# Editing an antibody Fv against gamma-glutamylcyclotransferase

The surface this antibody covered on gamma-glutamylcyclotransferase, an enzyme from Pseudomonadota, was a patch of loops bordered by strands and a little helix. It mixed aromatic side chains, arginines, acidic residues and glycines. No assay was involved: the structures were computed, and a model's rating of each predicted interface decided every outcome.

Target: MNDRLFVYGTLLPGSPHPLARRLAAESDDLGPAQVPGLLYDLGGYPGLRHQPGTPARVQGRLLRLHDPGRSLPWLDAYEGCSPRDPRPHEYRRVELPVQTAQGDRVTAWAWLWQGLPRGRLIAGGDWLASVSRGES

Starting Fv: VH: QVQLQQPGAELVKPGASVKLSCKASGYDFDYYNFNWVKQRPGQGLEWIGNIISYEDETHYNEKFKNKATLTVDTSSSTAYMQLSSLTSDDSAVYYCANFNTYNGYWGQGTLVTVSA VL: DIVMTQAAPSVPVTPGESVSISCRSSKSLVMSKGGTNLYWFLQRPGQSPQLLIYRVSNRYSGVPDRFSGSGSGTAFTLRISRVEAEDVGVYYCLQDTQYPDTFGAGTKLELK

Predicted structure:
């Protein structure tokens, strides 16, 4: 089972969300990473639309999960895409190629937004930067 | 500042087509989600559809599926709506708009008058 | 389609009074992470609509604090305290949670 995880939103290291602390305890932070795509602010939480051919980039971090079999189920529940969650799911977990700051390409798990692309686009694709500027 | 610029009026004959424009200026990505809204005199607002160029998506209200055709020119940040087979029921103000959870920008509207 | 119902087509008001305008949706507008994209717009006579409230209860920049929004699920309210002459116009709710986007029929605010 792949133990690499790409985070870009409320679960980023440094996020105030309580589950960001839980994830930090269950993983190692491997550093900055990015994917091609668009990042939406959906009303205080982000949505990633992956677009391999676009010049736009979404900024995040690559994590290594200590035990993916333990962590991925509660992450799916948090993202609303566990087997118990009502369909259709607004997020979907996929594996995708992630570019590290060192220039490596790593396949990692990420949650993609499947809902309507109706949020505000975040210029630069950087969730924490957009939240720290107080944009609302 | 986001602005949506529309021509003020169009006078057209029954049975013809008209192509309405909506030019966006200001901040970049939000301007590619162009919504079109119809308002007949003294009536409410009806959503016609939208076109989202950076997602390559177009969506129509079923009522307008055979009336309206939405396109966009990304190089000029201009959206277009073509209305076909015009009748007096098509006489209305047509707005372009952008809704993005935090904002709702509207053009000034184009008055389309269908008259013999 | 989600039907948005504004039951009152018009509301007469004396300046200085408070009023409430209702909007109901035929389905819940709540998204999986708890967000709700319910907007309120004002269309003054001869003008295009302008945004007052986004996400149920958030005032858009420059909107006076006498405007407030509330509600959840399927029932939403726009409240205008101490109505002024400039508040005359038609108020519309909008949902864009599910295609097609749908407006309420509008509620006209008139001075007595």
């Amino acid at each position: 089972m792949n133990d690499r995880l790409f985070v870009y939103g409320t679960l980023l290291p440094g996020s105030p969300h309580p589950l960001a602390r839980r994830l930090a305890a269950e993983s190692d932070d491997l550093g900055p990473a990015q994917v091609p795509g668009l990042l939406y602010d959906l009303g205080g939480y982000p949505g990633l639309r992956h677009q391999p051919g676009t010049p736009a980039r979404v900024q995040g971090r690559l994590l290594r999960l200590h035990d993916p079999g333990r962590s991925l189920p509660w992450l799916d529940a948090y993202e609303g895409c566990s087997p118990r969650d009502p369909r259709p799911h607004e997020y979907r977990r996929v594996e995708l190629p992630v570019q590290t700051a060192q220039g490596d390409r790593v396949t990692a798990w990420a949650w993609l937004w499947q809902g309507l692309p109706r949020g505000r686009l975040i210029a630069g694709g950087d969730w924490l930067a957009s939240v720290s500027r107080g944009e609302s | 500042q986001v602005q949506l610029q529309q021509p003020g009026a169009e006078l057209v004959k029954p049975g013809a087509s008209v192509k309405l424009s909506c030019k966006a200026s200001g901040y970049d990505f939000d301007y590619y989600n162009f919504n079109w809204v119809k308002q007949r005199p003294g009536q409410g607002l009806e959503w016609i559809g939208n076109i989202i160029s950076y997602e390559d998506e177009t969506h129509y209200n079923e009522k307008f599926k055979n009336k309206a055709t939405l396109t966009v020119d990304t190089s000029s940040s201009t959206a277009y709506m073509q209305l076909s087979s015009l009748t007096s029921d098509d006489s209305a103000v047509y707005y372009c708009a952008n809704f993005n959870t935090y904002n709702g920008y509207w053009g000034q509207g184009t008055l389309v008058t269908v008259s013999a | 389609d989600i039907v948005m119902t504004q039951a009152a087509p018009s509301v007469p008001v004396t300046p200085g009074e408070s009023v409430s305008i209702s909007c109901r949706s035929s389905k819940s507008l709540v998204m999986s992470k708890g967000g709700t994209n319910l907007y309120w717009f004002l269309q003054r006579p001869g003008q295009s609509p302008q945004l007052l409230i986004y996400r149920v209860s958030n005032r858009y920049s420059g909107v006076p604090d006498r405007f407030s929004g509330s509600g959840s699920g399927t029932a939403f309210t726009l409240r205008i305290s101490r109505v002024e002459a400039e508040d005359v116009g038609v108020y519309y709710c909008l949902q864009d949670t599910q295609y097609p986007d749908t407006f309420g029929a509008g509620t006209k605010l008139e001075l007595k």

Numbering runs sequentially along each chain and follows no antibody scheme. A script chose the edits, making each design from the best design so far, which also served as its comparison.

## Heavy-chain CDR3

Heavy-chain T101G was predicted to be tolerated, ranking about level with the start. The threonine had only grazed target L42, G43, R118 and G119, and glycine kept just a faint contact with R118. Light-chain D96 also began to pack against that arginine. The threonine side chain apparently contributed little in this setting, but removing it brought no gain, so it stayed.

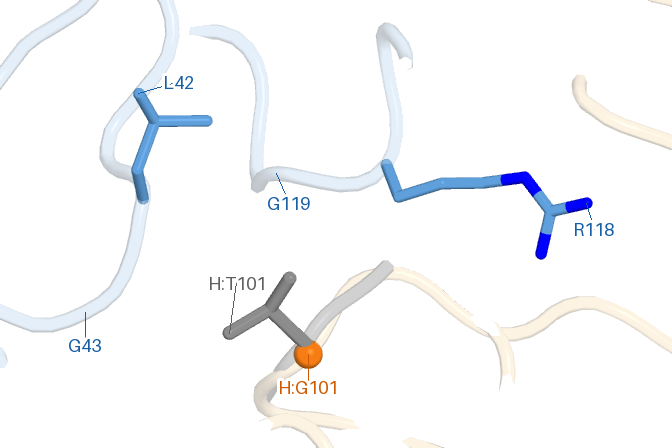
Heavy-chain T101G near target L42, G43, R118 and G119, with the old side chain in gray, the new one in orange and target residues in blue. In every panel, a dashed line is a polar contact in that particular model; only those that persist from model to model count as bonds in the text.

Next door, heavy-chain N100Q ranked far worse. The asparagine had packed against target R120, and the two backbones had shared a hydrogen bond. With glutamine, the model could not place the antibody with confidence. Since glutamine offers the same amide on a side chain one carbon longer, the position may have had little tolerance for extra reach.

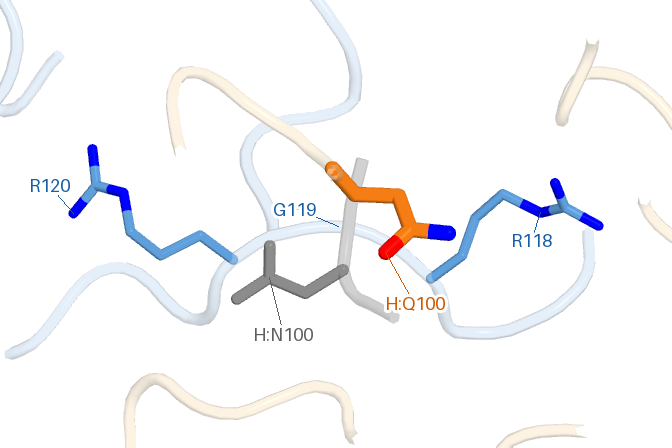
Heavy-chain N100Q beside target R118, G119 and R120.

Heavy-chain N100W was also predicted to be severely damaging. Tryptophan can stack well on arginine, yet no reliable complex emerged to replace the asparagine's contacts with target R120. Both replacements were larger than asparagine, which suggested a shortage of room where the two backbones met.

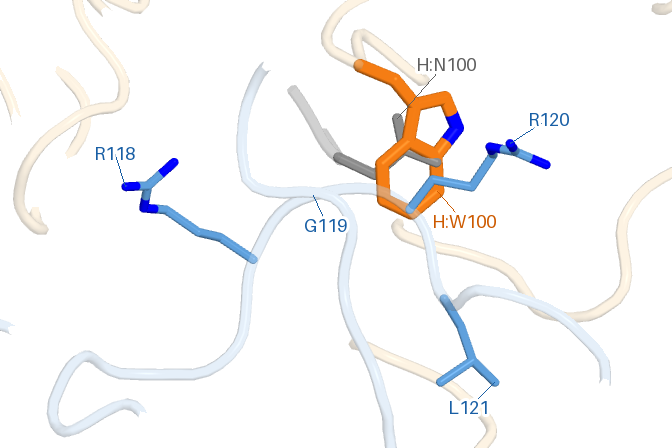
Heavy-chain N100W with target residues R118 to L121.

## Light-chain CDR1 and the neighbouring heavy-chain loop

The design with light-chain K33I was far inferior by the score. Lysine had laid its long side chain against target Y45, E79 and Y91 and formed a salt bridge with E79. Isoleucine left the docking uncertain. Being short, branched and uncharged, it probably could not serve a site that combined aromatic walls with an acidic partner.

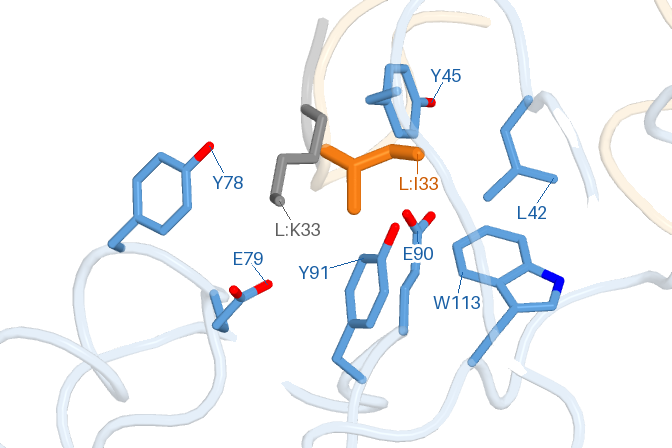
Light-chain K33I laid onto the earlier design's pose, near target Y45, Y78, E79 and Y91.

Heavy-chain Y102W ranked much worse as well. The tyrosine had packed against target D41, G43 and R120, with hydrogen bonds to D41 and the backbone of G44. The tryptophan design had no dependable pose. An indole is wider than a phenol and lacks its terminal hydroxyl, so either shape or lost hydrogen bonding could have been responsible.

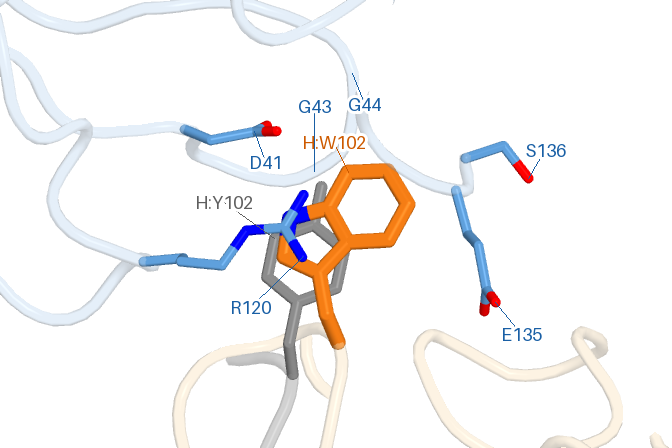
Heavy-chain Y102W among target D41, G43, G44 and R120.

Light-chain G35S was predicted to be advantageous and became the best design so far. Glycine had hardly reached target Y45, whereas serine packed against it and hydrogen-bonded to the backbone of target L42. A small polar side chain seemed to fill a gap while giving an exposed backbone group a partner.

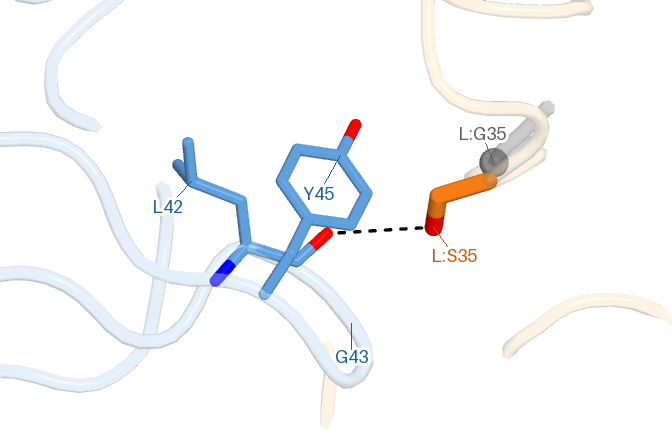
Light-chain G35S next to target L42, G43 and Y45.

Heavy-chain F99Y and light-chain S32T, made together, ranked better again, and both were carried forward. Tyrosine brushed target R118 as lightly as phenylalanine had. Threonine kept the serine's packing and its side-chain and backbone hydrogen bonds with target E90, as suited another small hydroxyl residue. The only new contact was light-chain D96 packing against R118. These contacts did little to explain the gain, and this design could not apportion it between the edits.

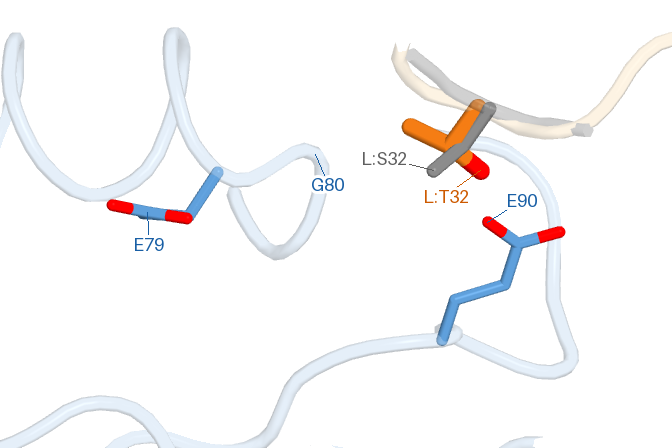
Light-chain S32T, one edit of the pair, near target E79, G80 and E90.

## Heavy-chain CDR2 and the CDR3 loops

Combining heavy-chain I52E with heavy-chain Y102F gave a far inferior design. Glutamate still packed on target P117, as isoleucine had, though it put a charge against a nonpolar ring. Phenylalanine kept the packing on target D41, G43 and R120 but lost the hydrogen bonds to D41 and G44. Heavy-chain E55 also lost its hydrogen bond to target Y40 and its packing on P117, and heavy-chain F29 lost touch with target A123. The missing hydroxyl was a plausible cause, but so was a disturbed CDR2, and neither edit was tested alone.

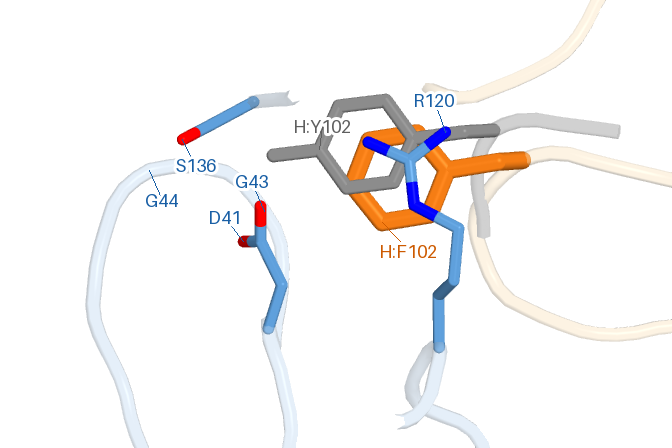
Heavy-chain Y102F, one edit of the pair, with target D41, G43, G44 and R120.

Light-chain D101Y was predicted to be damaging. The aspartate had formed a salt bridge with target R118, while tyrosine merely skimmed L116 and R118. Heavy-chain N100 and T101 lost hydrogen bonds to the backbones of target R120 and R118, respectively, and light-chain D96 stopped packing on R118. New packing of heavy-chain N100 on target G119 and light-chain M31 on R118 did not compensate. The acid probably helped hold the arginine, and its loop, in place.

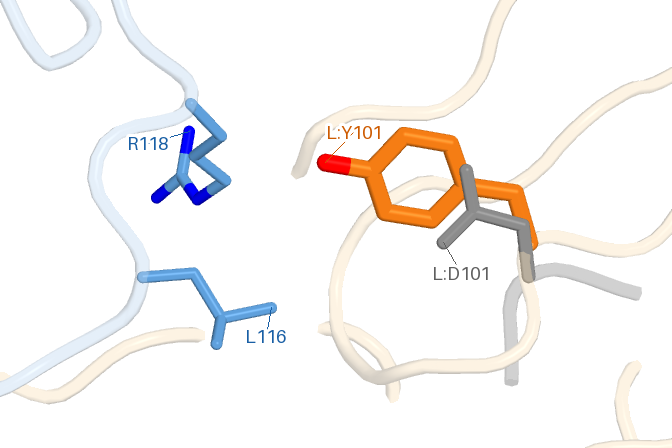
Light-chain D101Y beside target L116 and R118.

## The centre and edges of the site

Heavy-chain Y54W with light-chain K33Y ranked far below the best design so far. The heavy-chain ring traded packing on target Y40 for packing on L38. The light-chain tyrosine still lay against target Y45, Y78 and Y91, but offered E79 a hydrogen bond in place of the lysine's salt bridge and packing. Among other shifts, light-chain S35 moved its hydrogen bond from the backbone of target L42 to that of G43. Both replacements of K33 had removed its charge, so that loss was a reasonable suspect, although Y54W could have shared the blame.

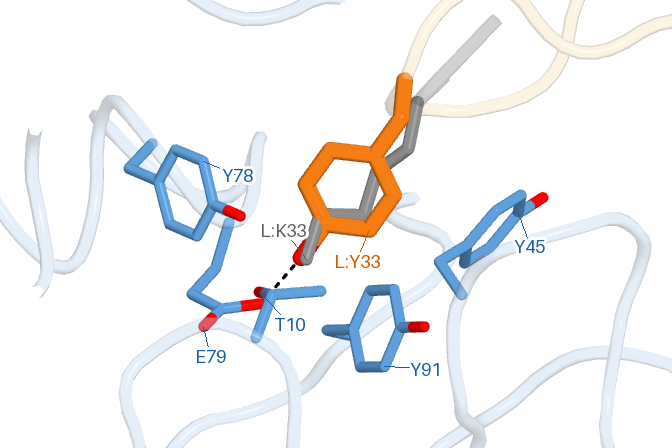
Light-chain K33Y, one edit of the pair, among target Y45, Y78, E79 and Y91.

The pairing of heavy-chain N100Y and light-chain Y99W was predicted to be highly damaging. The original asparagine had lain against target R120, and the original tyrosine against target L116 and R118. With both enlarged, the model found no convincing arrangement. This fitted the earlier results for larger residues at heavy-chain 100 and left the effect of Y99W unknown.

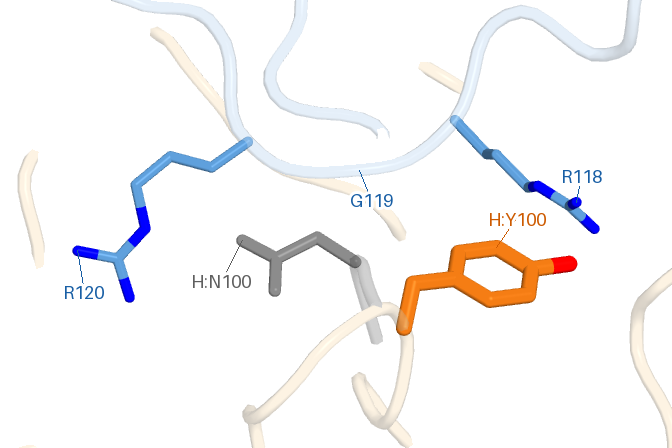
Heavy-chain N100Y, one edit of the pair, near target R118, G119 and R120.

Heavy-chain Y102W returned alongside light-chain S35W, and the design was far inferior by the score. The edits replaced the hydrogen-bonding partners of target D41, G44 and L42, and no trustworthy pose resulted. Tryptophan might well have crowded the serine's spot beside target Y45, but Y102W had already caused such a drop alone.

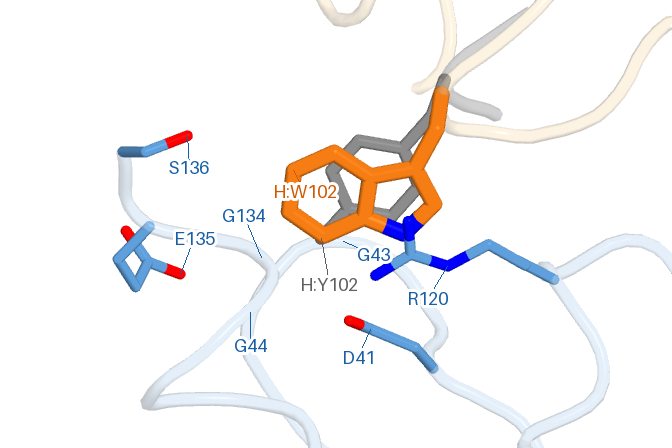
Heavy-chain Y102W, one edit of the pair, near target D41, G43, G44 and R120.

## Light-chain CDR1 and the pocket around target R118

Light-chain M31L left the ranking essentially unchanged and was not kept. Methionine had packed against target Y45 and W113, while leucine packed against target E90. A similarly sized hydrophobic residue could apparently give up those aromatic contacts at little cost.

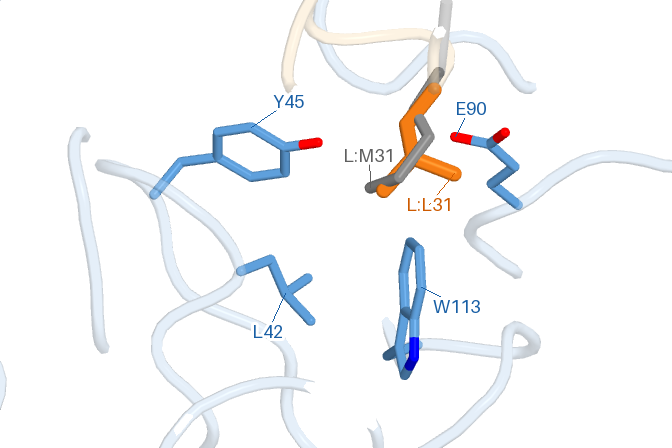
Light-chain M31L with target L42, Y45, E90 and W113.

Light-chain M31F plus light-chain T36N ranked far worse. Like leucine, phenylalanine left target Y45 and W113 for E90, but this time light-chain T32 lost its own packing on E90, and heavy-chain F29 lost target A123. Neither residue at light-chain 36 made a lasting target contact. The rigid ring may have crowded its neighbour, or T36N may have altered the loop's shape; the pair could not distinguish these.

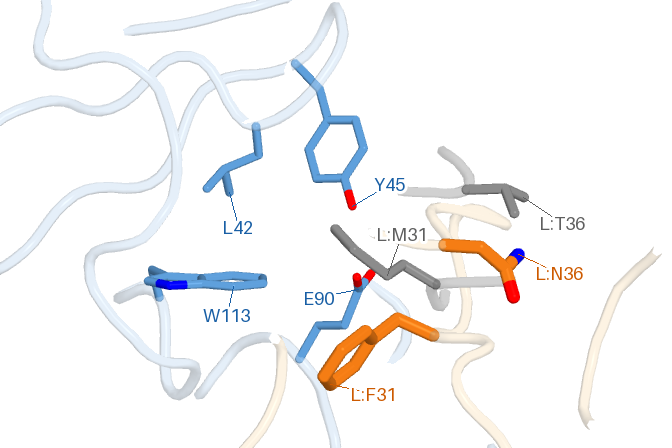
The design with light-chain M31F and T36N, shown near target L42, Y45, E90 and W113.

Light-chain D96G proved superior by the score and became the best design so far. The aspartate had packed on target R118 and formed a salt bridge with it, whereas glycine only grazed L116 and R118. Elsewhere, heavy-chain Y99 now packed on R118, heavy-chain T101 hydrogen-bonded to the backbone of target D41, and the backbone of heavy-chain Y54 bonded to target Q51.

There were losses too: the backbone bond between heavy-chain N100 and target R120, a bond from heavy-chain T101 to the R118 backbone, and heavy-chain F29's contact with target A123. Light-chain D101 still paired with R118, so the second acid may have been dispensable, and removing it may have let the arginine settle against the heavy chain.

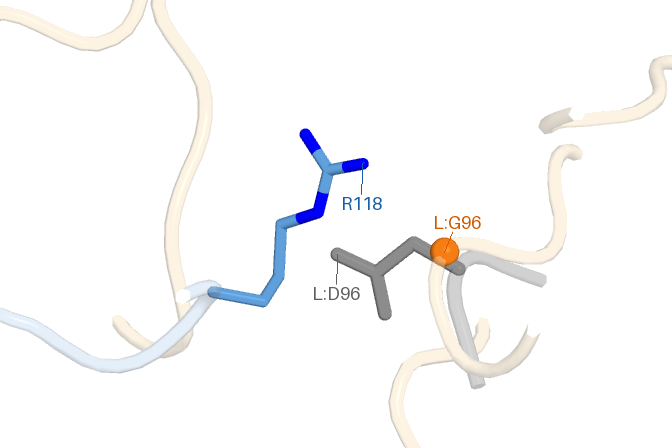
Light-chain D96G beside target R118.

Reverting with heavy-chain Y99F ranked worse, so the tyrosine stayed. Its packing on target R118 faded to a glancing contact with phenylalanine, and heavy-chain Y54 lost its packing on target L38. This isolated a benefit from the tyrosine hydroxyl, at least with light-chain G96 present. The hydroxyl may have helped position the ring, since it showed no hydrogen bond to the target.

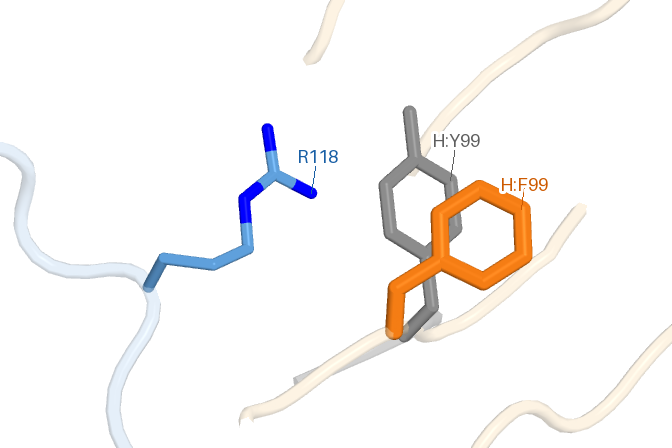
Heavy-chain Y99F beside target R118.

## The assembled interface

The best design overall carried heavy-chain F99Y and light-chain S32T, G35S and D96G. It ranked far better than the start, and its interface was predicted with confidence.

Final Fv: VH: QVQLQQPGAELVKPGASVKLSCKASGYDFDYYNFNWVKQRPGQGLEWIGNIISYEDETHYNEKFKNKATLTVDTSSSTAYMQLSSLTSDDSAVYYCANYNTYNGYWGQGTLVTVSA VL: DIVMTQAAPSVPVTPGESVSISCRSSKSLVMTKGSTNLYWFLQRPGQSPQLLIYRVSNRYSGVPDRFSGSGSGTAFTLRISRVEAEDVGVYYCLQGTQYPDTFGAGTKLELK

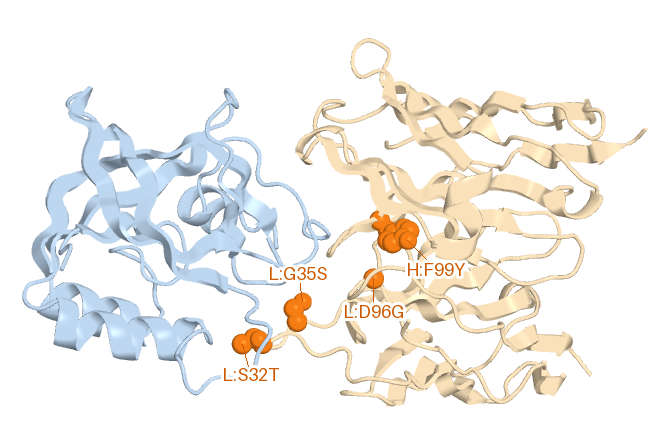
The whole final complex, with the target in pale blue, the binder in pale orange and side chains that differ from the start as orange spheres.

## What the predictions favored

Around target R118, the predictions favored an acid at light-chain 101, tyrosine at heavy-chain 99 and glycine at light-chain 96. Beside target R120, they favored the compact asparagine at heavy-chain 100. Target D41 and G44 suited the ring and hydroxyl of heavy-chain Y102.

Target E79 and its surrounding tyrosines suited a long, positive side chain at light-chain 33. Small hydroxyl residues fitted at light-chain 35, facing target L42 and Y45, and at light-chain 32, facing E90. Light-chain 31 accepted methionine or leucine. Heavy-chain I52 and Y54 supplied packing, and heavy-chain E55 and E57 paired with target R49, though none of these was tested individually.

The edits to avoid, by these predictions, were enlarging heavy-chain 100, replacing heavy-chain Y102, and removing the charge at light-chain 33 or 101. Every design that introduced a tryptophan ranked far worse. The gains came from small changes, including one that gave up a salt bridge.